# Nanobody design against the TRAF6 MATH domain

The target was the MATH domain of TNF receptor-associated factor 6 (TRAF6) from Cercocebus atys.

Target sequence: NGIYIWKIGNFGMHLKCQEEEKPVVIHSPGFYTGKPGYKLCMRLHLQLPTAQRCANYISLFVHTMQGEYDSHLPWPFQGTIRLTILDQSEAPVRQNHEEIMDAKPDLLAFQRPTIPRNPKGFGYVTFMHLEALRQRTFIKDDTLLVRCEV

Starting nanobody, numbered sequentially: EVQLLESGGGEVQPGGSLRLSCAASGFTFSKGSFSWYRQAPGKQREWVSYISAKDITNYAESVKGRFTISRDNAKNTLYLQMSSLRAEDTAVYYCAKDQVDDGVVTIDDEDLVWGQGTLVTVKP

Predicted complex (target, then binder):
């Protein structure tokens, strides 16, 4: 089981861009779920008011990437994926925002990629409403923490 | 196989109300995420409303406050309650299901399953 925490700094700037109706799409670095493990990256959107079904939501996706262990791993991608935006409040009041999904082997997003990053992602178009982000301490020191656990 | 069948369309006067239904089969309904779309004559298909598996809802600005999306998991049926109908609401309405239960691939990679549509006509 791999855990990766993606630190998105300058988050206030990204929120300001969204408020000014400028597109916000942010990609994480590639990371491995283990050794051996899958190579993944995350993609986060701050969706505009005009973004149809996902208007004013955070969308959060994971992409499979070509990794050095791929020939030793099961494909299509298998397992349970836990995606979390961390509440940076002090315990015991901390309440994270998270979703859990199982891999869906019949979808393109879960196939072994033939280019460096699978163009199909998997995740949530309505992961978390932007209004909910203002609650608690999801943003601390201008930084959002996004955790992927596989 | 996922199947979606819309019903409840018809003619209605301006200011009137209508409820559309979408009967669904071929999957665990309670885990599905659904949308309504519409296509007016001579126009491109446009998104109307969305409901996630966790009953998170969203609406196009043109229908917000007038339309309500809902689901009945016991009847495997998605609904669109339309009120304060206007001439510009005239369209064929389609229900659609996202391919991935519990999760959704991106809109730009969207693989929706579509119903056949039901016609709504708002008469002058």
């Amino acid at each position: 089981n791999g855990i990766y925490i993606w630190k998105i700094g300058n988050f206030g700037m990204h929120l300001k861009c969204q408020e000014e109706e400028k597109p916000v799409v942010i990609h994480s670095p590639g990371f491995y779920t283990g050794k051996p493990g899958y190579k993944l990256c995350m993609r986060l959107h701050l969706q505009l008011p005009t973004a149809q079904r996902c208007a004013n939501y955070i969308s959060l996706f994971v992409h499979t990437m070509q990794g050095e262990y791929d020939s030793h791993l099961p494909w299509p991608f298998q397992g349970t994926i836990r995606l979390t935006i961390l509440d940076q409040s002090e315990a015991p009041v901390r309440q994270n925002h998270e979703e859990i999904m199982d891999a869906k082997p019949d979808l393109l997003a879960f196939q072994r990629p033939t280019i460096p990053r699978n163009p199909k992602g998997f995740g949530y178009v309505t992961f978390m409403h932007l209004e909910a982000l203002r609650q608690r301490t999801f943003i601390k020191d201008d930084t959002l923490l996004v955790r992927c656990e596989v | 196989e996922v199947q979606l069948l819309e019903s409840g369309g018809g003619e209605v006067q301006p200011g009137g109300s209508l409820r559309l239904s979408c009967a669904a089969s071929g999957f665990t309904f309670s885990k599905g995420s659904f949308s309504w779309y519409r296509q007016a004559p001579g126009k491109q298909r446009e998104w109307v409303s969305y409901i996630s598996a966790k009953d998170i809802t969203n609406y196009a600005e043109s229908v917000k406050g007038r339309f309500t999306i809902s689901r009945d998991n016991a009847k495997n049926t998605l609904y669109l309650q339309m009120s304060s109908l206007r001439a510009e609401d005239t369209a064929v309405y389609y229900c659609a299901k996202d391919q991935v239960d519990d999760g959704v691939v991106t809109i730009d990679d969207e693989d929706l399953v579509w119903g056949q549509g039901t016609l709504v006509t708002v008469k002058p």

All structures and binding effects here were computed, not measured.

## Trial 1

Mutating the binder's tyrosine 50 to glutamate, valine 104 to aspartate and threonine 106 to phenylalanine was predicted to be harmful. In the starting binder, Tyr50 of CDR2 lay against target Arg53 and Thr126, while Val104 of CDR3 made a backbone hydrogen bond with target Gly123. The mutant could not be placed reliably, leaving its contacts unknown.

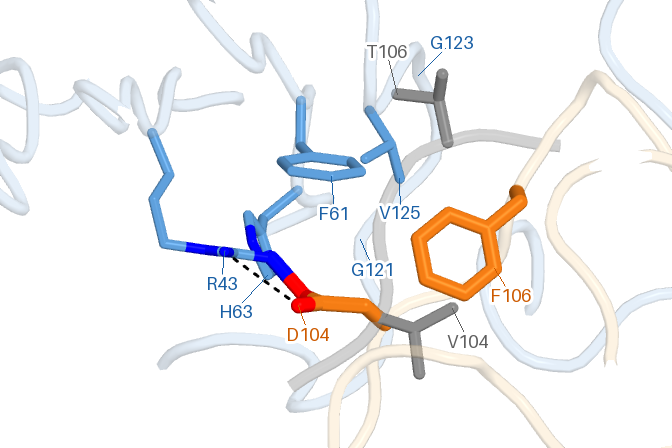
Valine 104 to aspartate and threonine 106 to phenylalanine, with old side chains (gray) overlaid on new (orange) near target Arg43, Phe61 and Gly123 (blue). The close-ups each come from a single predicted structure, whose polar contacts are dashed; the text follows the consensus of the predictions, so the two can differ.

## Trial 2

Predicted affinity fell with serine 35 to tyrosine, tyrosine 50 to glutamate and aspartate 101 to leucine. Binder Ser35 and Asp101 had only grazed the target, so losing the Tyr50 ring was a plausible cause, though no dependable model of the complex emerged.

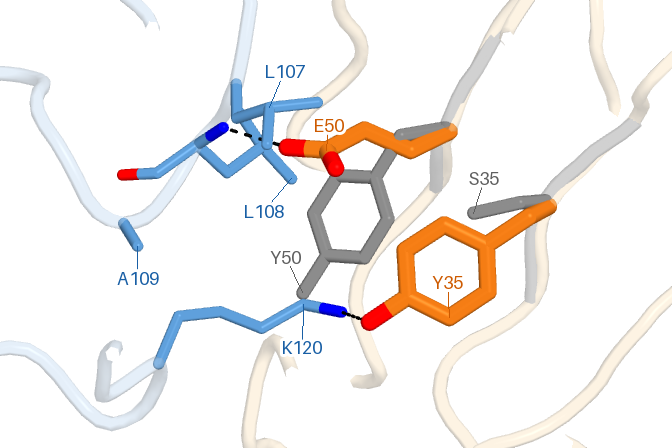
Overlay of tyrosine 50 to glutamate and serine 35 to tyrosine, with target Leu107, Ala109 and Lys120.

## Trial 3

With tyrosine 50 to aspartate, serine 52 to tyrosine and valine 104 to serine, predicted binding was weaker. Again the binding mode was uncertain. An acid at binder position 50 might seem a good partner for target Arg53, but the results suggested that aromatic packing mattered more, although this position never changed alone.

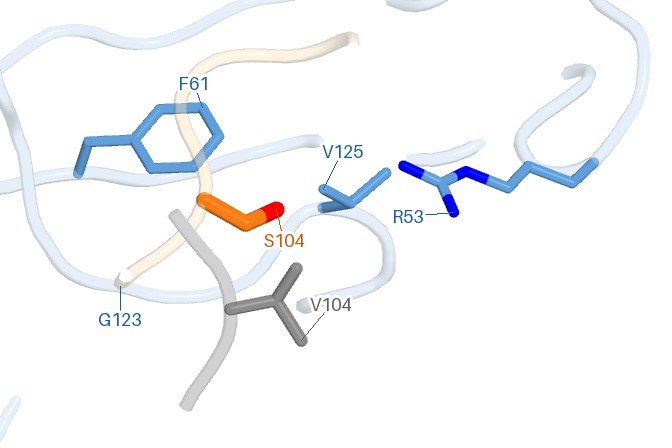
Valine 104 to serine, with target Phe61, Gly123 and Val125.

## Trial 4

Valine 104 to leucine, threonine 106 to leucine and leucine 112 to serine were together predicted to be deleterious. Binder Thr106 had only brushed target Arg43 and Val125, as binder Leu112 had target Arg53. Without a trustworthy new pose, the loss went unexplained. The starting design remained the current lead.

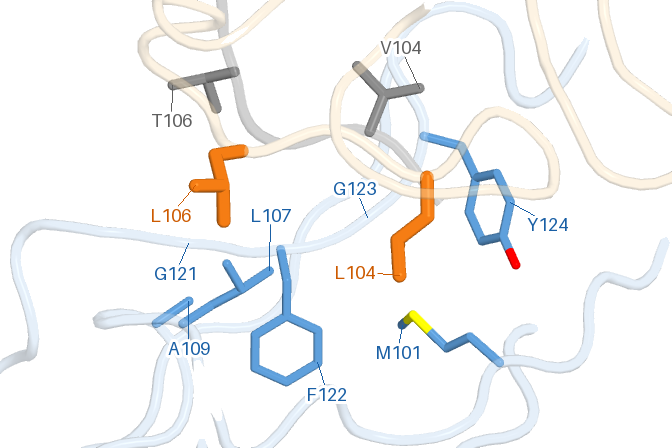
Valine 104 to leucine and threonine 106 to leucine, with target Met101, Phe122 and Tyr124.

## Trial 5

Predicted affinity rose with serine 52 to aspartate, valine 100 to phenylalanine, aspartate 102 to lysine and isoleucine 107 to aspartate. This became the current lead.

The nanobody shifted on the target. Its Ile107 had rested on target Cys54, whereas Asp107 formed a salt bridge with target Arg43, lay against Lys120 and paired its backbone with Gly121. Binder Asp52 gained a hydrogen bond to target Tyr57, and binder Lys102 replaced Lys54 as the salt-bridge partner of target Glu99. Binder Phe100 kept valine's contacts with target Lys104 and Leu107. Better charge pairing probably contributed, but no single mutation could be credited.

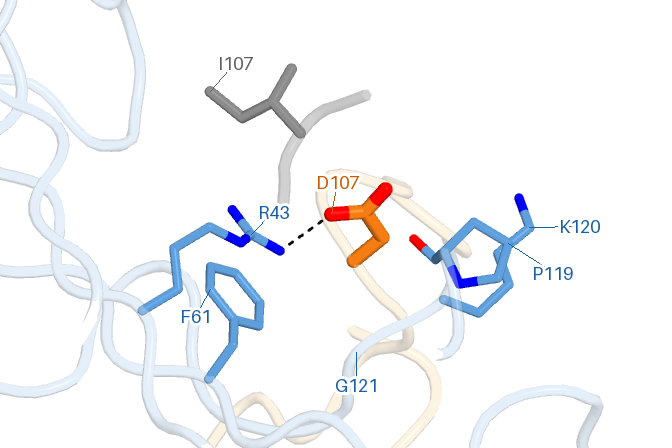
Overlay of isoleucine 107 to aspartate, with target Arg43, Lys120 and Gly121.

## Trial 6

Serine 33 to asparagine, phenylalanine 34 to methionine, valine 104 to leucine and valine 105 to serine were predicted to be slightly helpful, and all were carried forward.

Binder Asn33 gained a hydrogen bond to target Thr126, while Met34 made no lasting contact. Binder Leu104 covered target Phe122 and Gly123 as well as Met101 and Tyr124, which valine had already touched. Binder Ser105 gave up packing against target Phe61 but kept the backbone bond to Gly123. Leu104 had also featured in trial 4, so its value may have depended on the accompanying mutations.

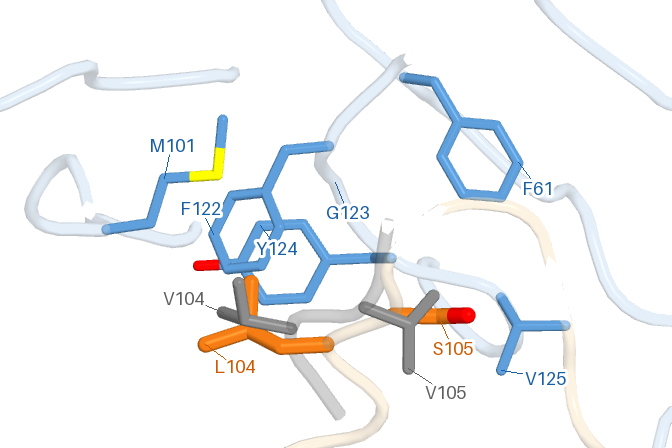
Valine 105 to serine and valine 104 to leucine, with target Phe61, Met101, Phe122 and Tyr124.

## Trial 7

After aspartate 52 to threonine, leucine 104 to valine and aspartate 107 to isoleucine, the nanobody was predicted to bind far more weakly. No reliable pose was found. The mutations removed the carboxylates that had engaged target Tyr57 and Arg43 and shortened the side chain over target Phe122, suggesting that these contacts mattered as a group.

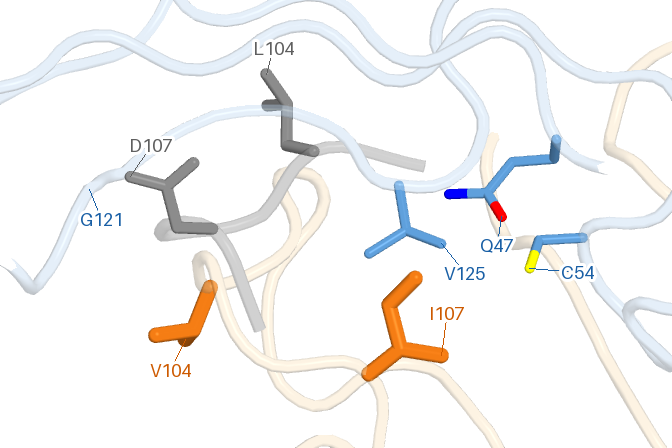
Overlay of aspartate 107 to isoleucine and leucine 104 to valine, with target Cys54, Gly121 and Val125.

## Trial 8

Lysine 31 to arginine, alanine 53 to asparagine and threonine 106 to leucine were predicted to be beneficial, and joined the current lead. Binder positions 31 and 53 had no stable target contact before or after. Binder Thr106 had touched target Leu107 and Phe122, and Leu106 touched only the latter. Leucine may have suited that aromatic ring better in this pose, but the contacts did not clearly explain the gain.

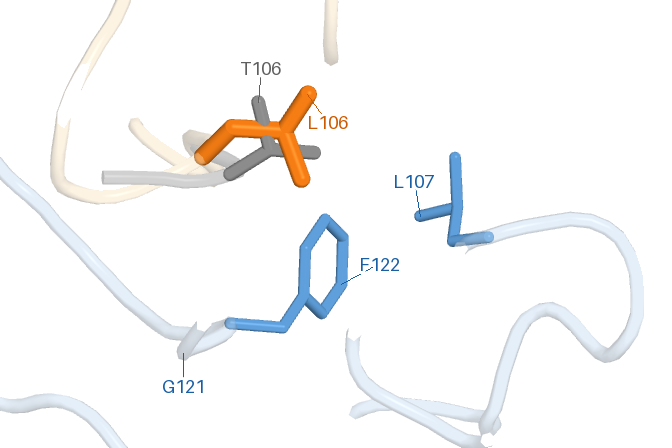
Threonine 106 to leucine, with target Leu107, Gly121 and Phe122.

## Trial 9

Asparagine 33 to aspartate, leucine 104 to tryptophan and aspartate 107 to tryptophan lowered predicted affinity. Binder Asp33 lost the hydrogen bond to target Thr126. Binder Trp104 left target Phe122, Gly123 and Tyr124 for a patch including Leu107 and Phe110. Binder Trp107 still touched target Arg43 but could not form a salt bridge, and the backbone bond between binder Gly103 and target Val125 disappeared. Added bulk apparently did not repay these losses.

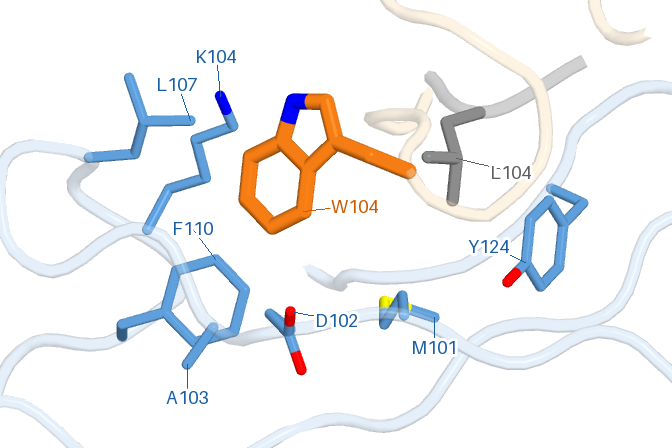
Leucine 104 to tryptophan, with target Met101, Leu107 and Phe110.

## Trial 10

Predicted affinity fell sharply with asparagine 58 to valine, leucine 104 to tryptophan, serine 105 to isoleucine and aspartate 107 to tryptophan. The binder moved, and its Val58 lay against target Tyr57 without asparagine's hydrogen bonds to the backbone of target Arg53 and Ala55. The salt bridges from binder Asp107 to target Arg43 and from binder Lys54 to target Glu99 also went. Binder Ile105 added a backbone bond with target Val125 and more packing, evidently too little to compensate.

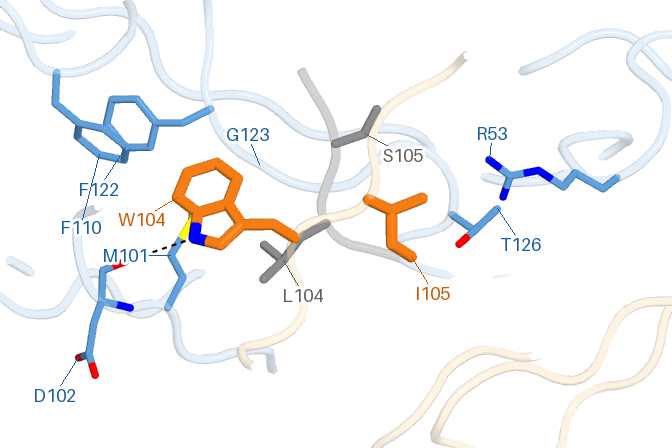
Leucine 104 to tryptophan and serine 105 to isoleucine, with target Met101, Phe110, Phe122 and Thr126.

## Trial 11

The combination of isoleucine 56 to glutamate, phenylalanine 100 to tryptophan, leucine 106 to isoleucine and aspartate 108 to asparagine was predicted to be harmful. Binder Glu56 stayed against target His129, but binder Trp100 lost touch with target Phe122. Binder Ile106 added contact with target Leu107, and binder Asn108 traded a salt bridge with target Lys120 for a hydrogen bond to Gln47. The cost could not be assigned to any one mutation.

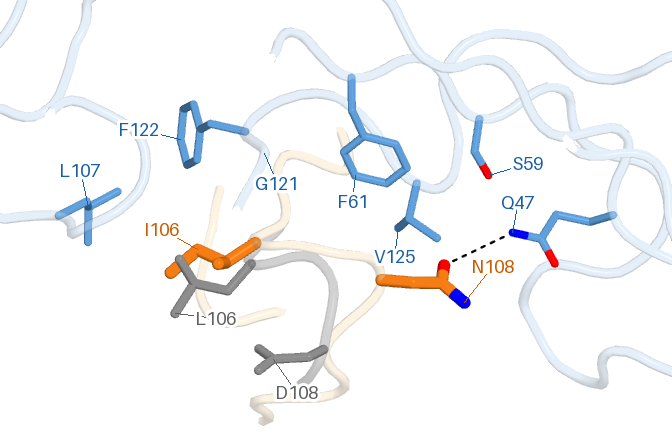
Overlay of aspartate 108 to asparagine and leucine 106 to isoleucine, with target Gln47, Leu107 and Phe122.

## Trial 12

With lysine 54 to leucine, leucine 104 to arginine, leucine 106 to histidine and aspartate 107 to tryptophan, predicted binding was weaker. Binder positions 54 and 107 lost their salt bridges to target Glu99 and Arg43, respectively. Binder Arg104 hydrogen-bonded to target Tyr124 and the Ile100 backbone but no longer covered Phe122, which now met the binder's more polar His106. The new hydrogen bonds seemed a poor exchange for charge pairs and nonpolar packing.

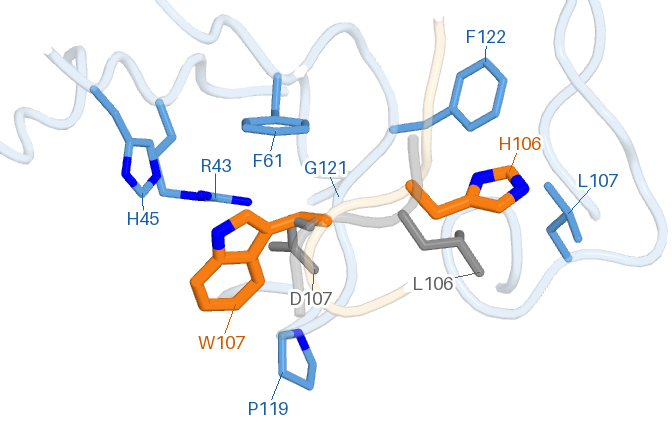
Aspartate 107 to tryptophan and leucine 106 to histidine, with target Arg43, His45, Phe61 and Phe122.

## Trial 13

Glycine 32 to alanine and aspartate 111 to proline were predicted to be neutral, and were not kept. Neither position engaged the target steadily in either design. Binder Phe100 lost its packing against target Lys104 and Phe122 at no evident cost.

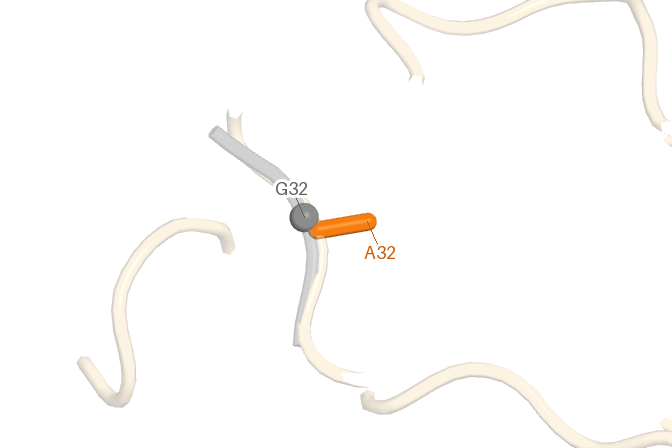
Glycine 32 to alanine, with no target residue near enough to show.

## Trial 14

After aspartate 108 to glycine and glutamate 110 to glycine, the nanobody was predicted to bind more tightly and became the current lead. The two acids had formed salt bridges with target Lys120 and Arg53, respectively, whereas the glycines hardly met the target. Binder Asp107 gained packing against target Lys120, and binder Tyr50 lost a hydrogen bond to target Thr126. The contacts did not account for the gain; perhaps glycine let CDR3 settle with less strain.

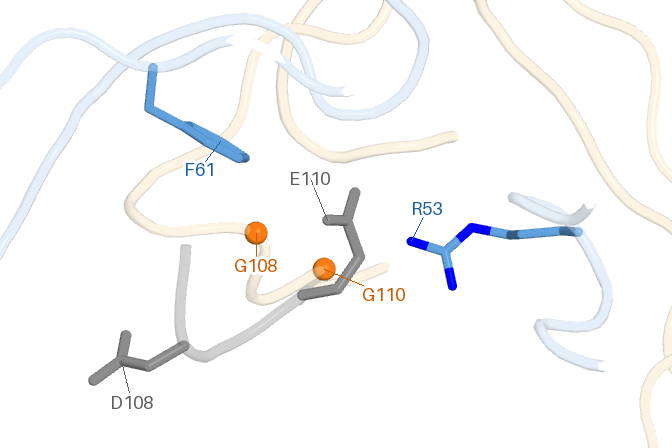
Overlay of aspartate 108 to glycine and glutamate 110 to glycine, with target Arg53 and Phe61.

## Trial 15

Glycine 32 to alanine, aspartate 55 to glycine and leucine 112 to glycine left predicted affinity about level, so the current lead stood. Only Leu112 had touched the target, and lightly, at Arg53. That arginine lost its salt bridge with binder Asp98 but gained packing from binder Asn58 and a hydrogen bond to the binder's Gly108 backbone, possibly an even exchange.

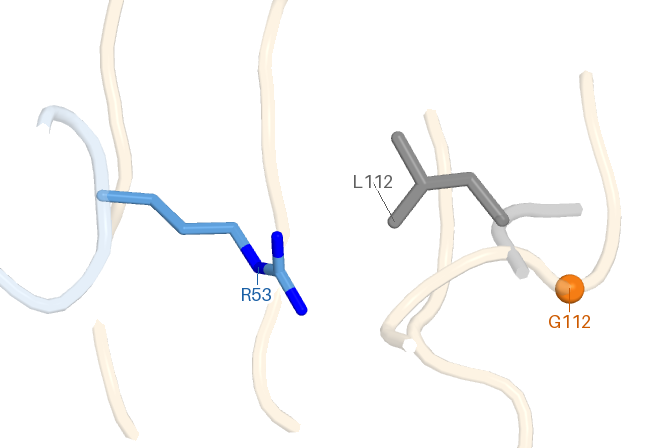
Leucine 112 to glycine, with target Arg53.

## Trial 16

Glycine 32 to alanine, glutamine 99 to lysine and leucine 112 to glycine made predicted binding slightly stronger, and were kept. None of the new residues held a target contact, and binder Asp98 again lost its salt bridge with target Arg53. Compared with trial 15, this binder had Lys99 and retained Asp55, so either might have helped indirectly.

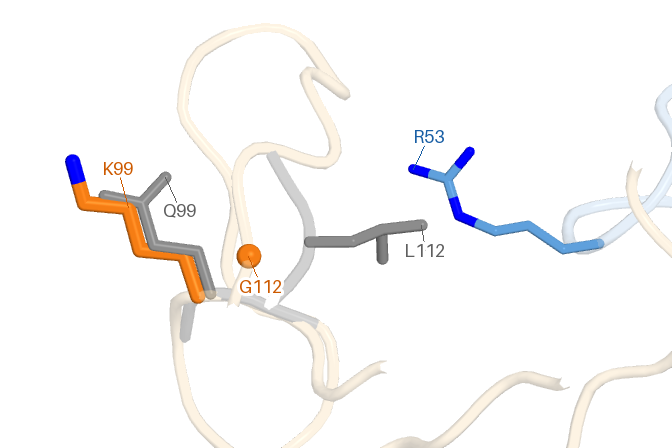
Leucine 112 to glycine and glutamine 99 to lysine, with target Arg53.

## Final design and target preferences

The best design combined the mutations of trials 5, 6, 8, 14 and 16. It had a confidently modelled interface and was predicted to bind far more tightly than the starting nanobody.

Final sequence: EVQLLESGGGEVQPGGSLRLSCAASGFTFSRANMSWYRQAPGKQREWVSYIDNKDITNYAESVKGRFTISRDNAKNTLYLQMSSLRAEDTAVYYCAKDKFDKGLSLDGDGDGVWGQGTLVTVKP

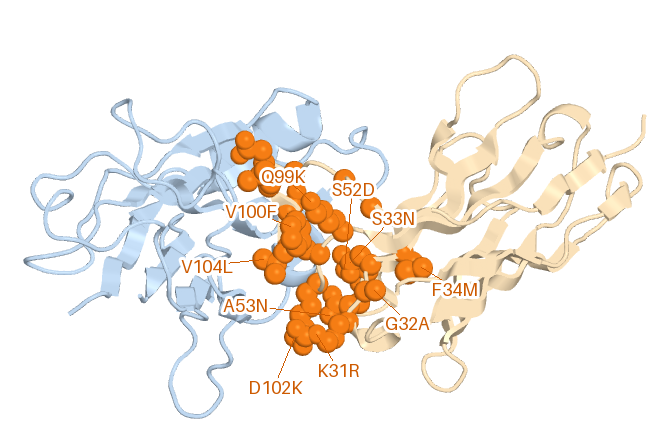
The final complex, with the target pale blue, the binder pale orange and mutated side chains as orange spheres.

The predictions favored a CDR3 whose backbone, at Gly103, Ser105 and Asp107, paired with target Val125, Gly123 and Gly121. Around target Phe122 they favored nonpolar binder side chains: phenylalanine at 100 and leucines at 104 and 106. Aspartate at binder position 107 supplied the charge for target Arg43, and every combination that replaced it lowered predicted affinity.

Outside CDR3, the favored binder kept aromatic Trp47 and Tyr50 against target Arg53. Its Asn33, Asp52 and Asn58 offered hydrogen bonds to target Thr126, Tyr57 and the backbone at Arg53 and Ala55, and its Lys54 paired with target Glu99.

Because mutations always came in groups, these preferences remained inferences. The predictions argued against acids at binder position 50, tryptophan or arginine at 104, and tryptophan or isoleucine at 107. Nor was every salt bridge worth keeping: at binder positions 108 and 110, they favored a pair of glycines over the acids.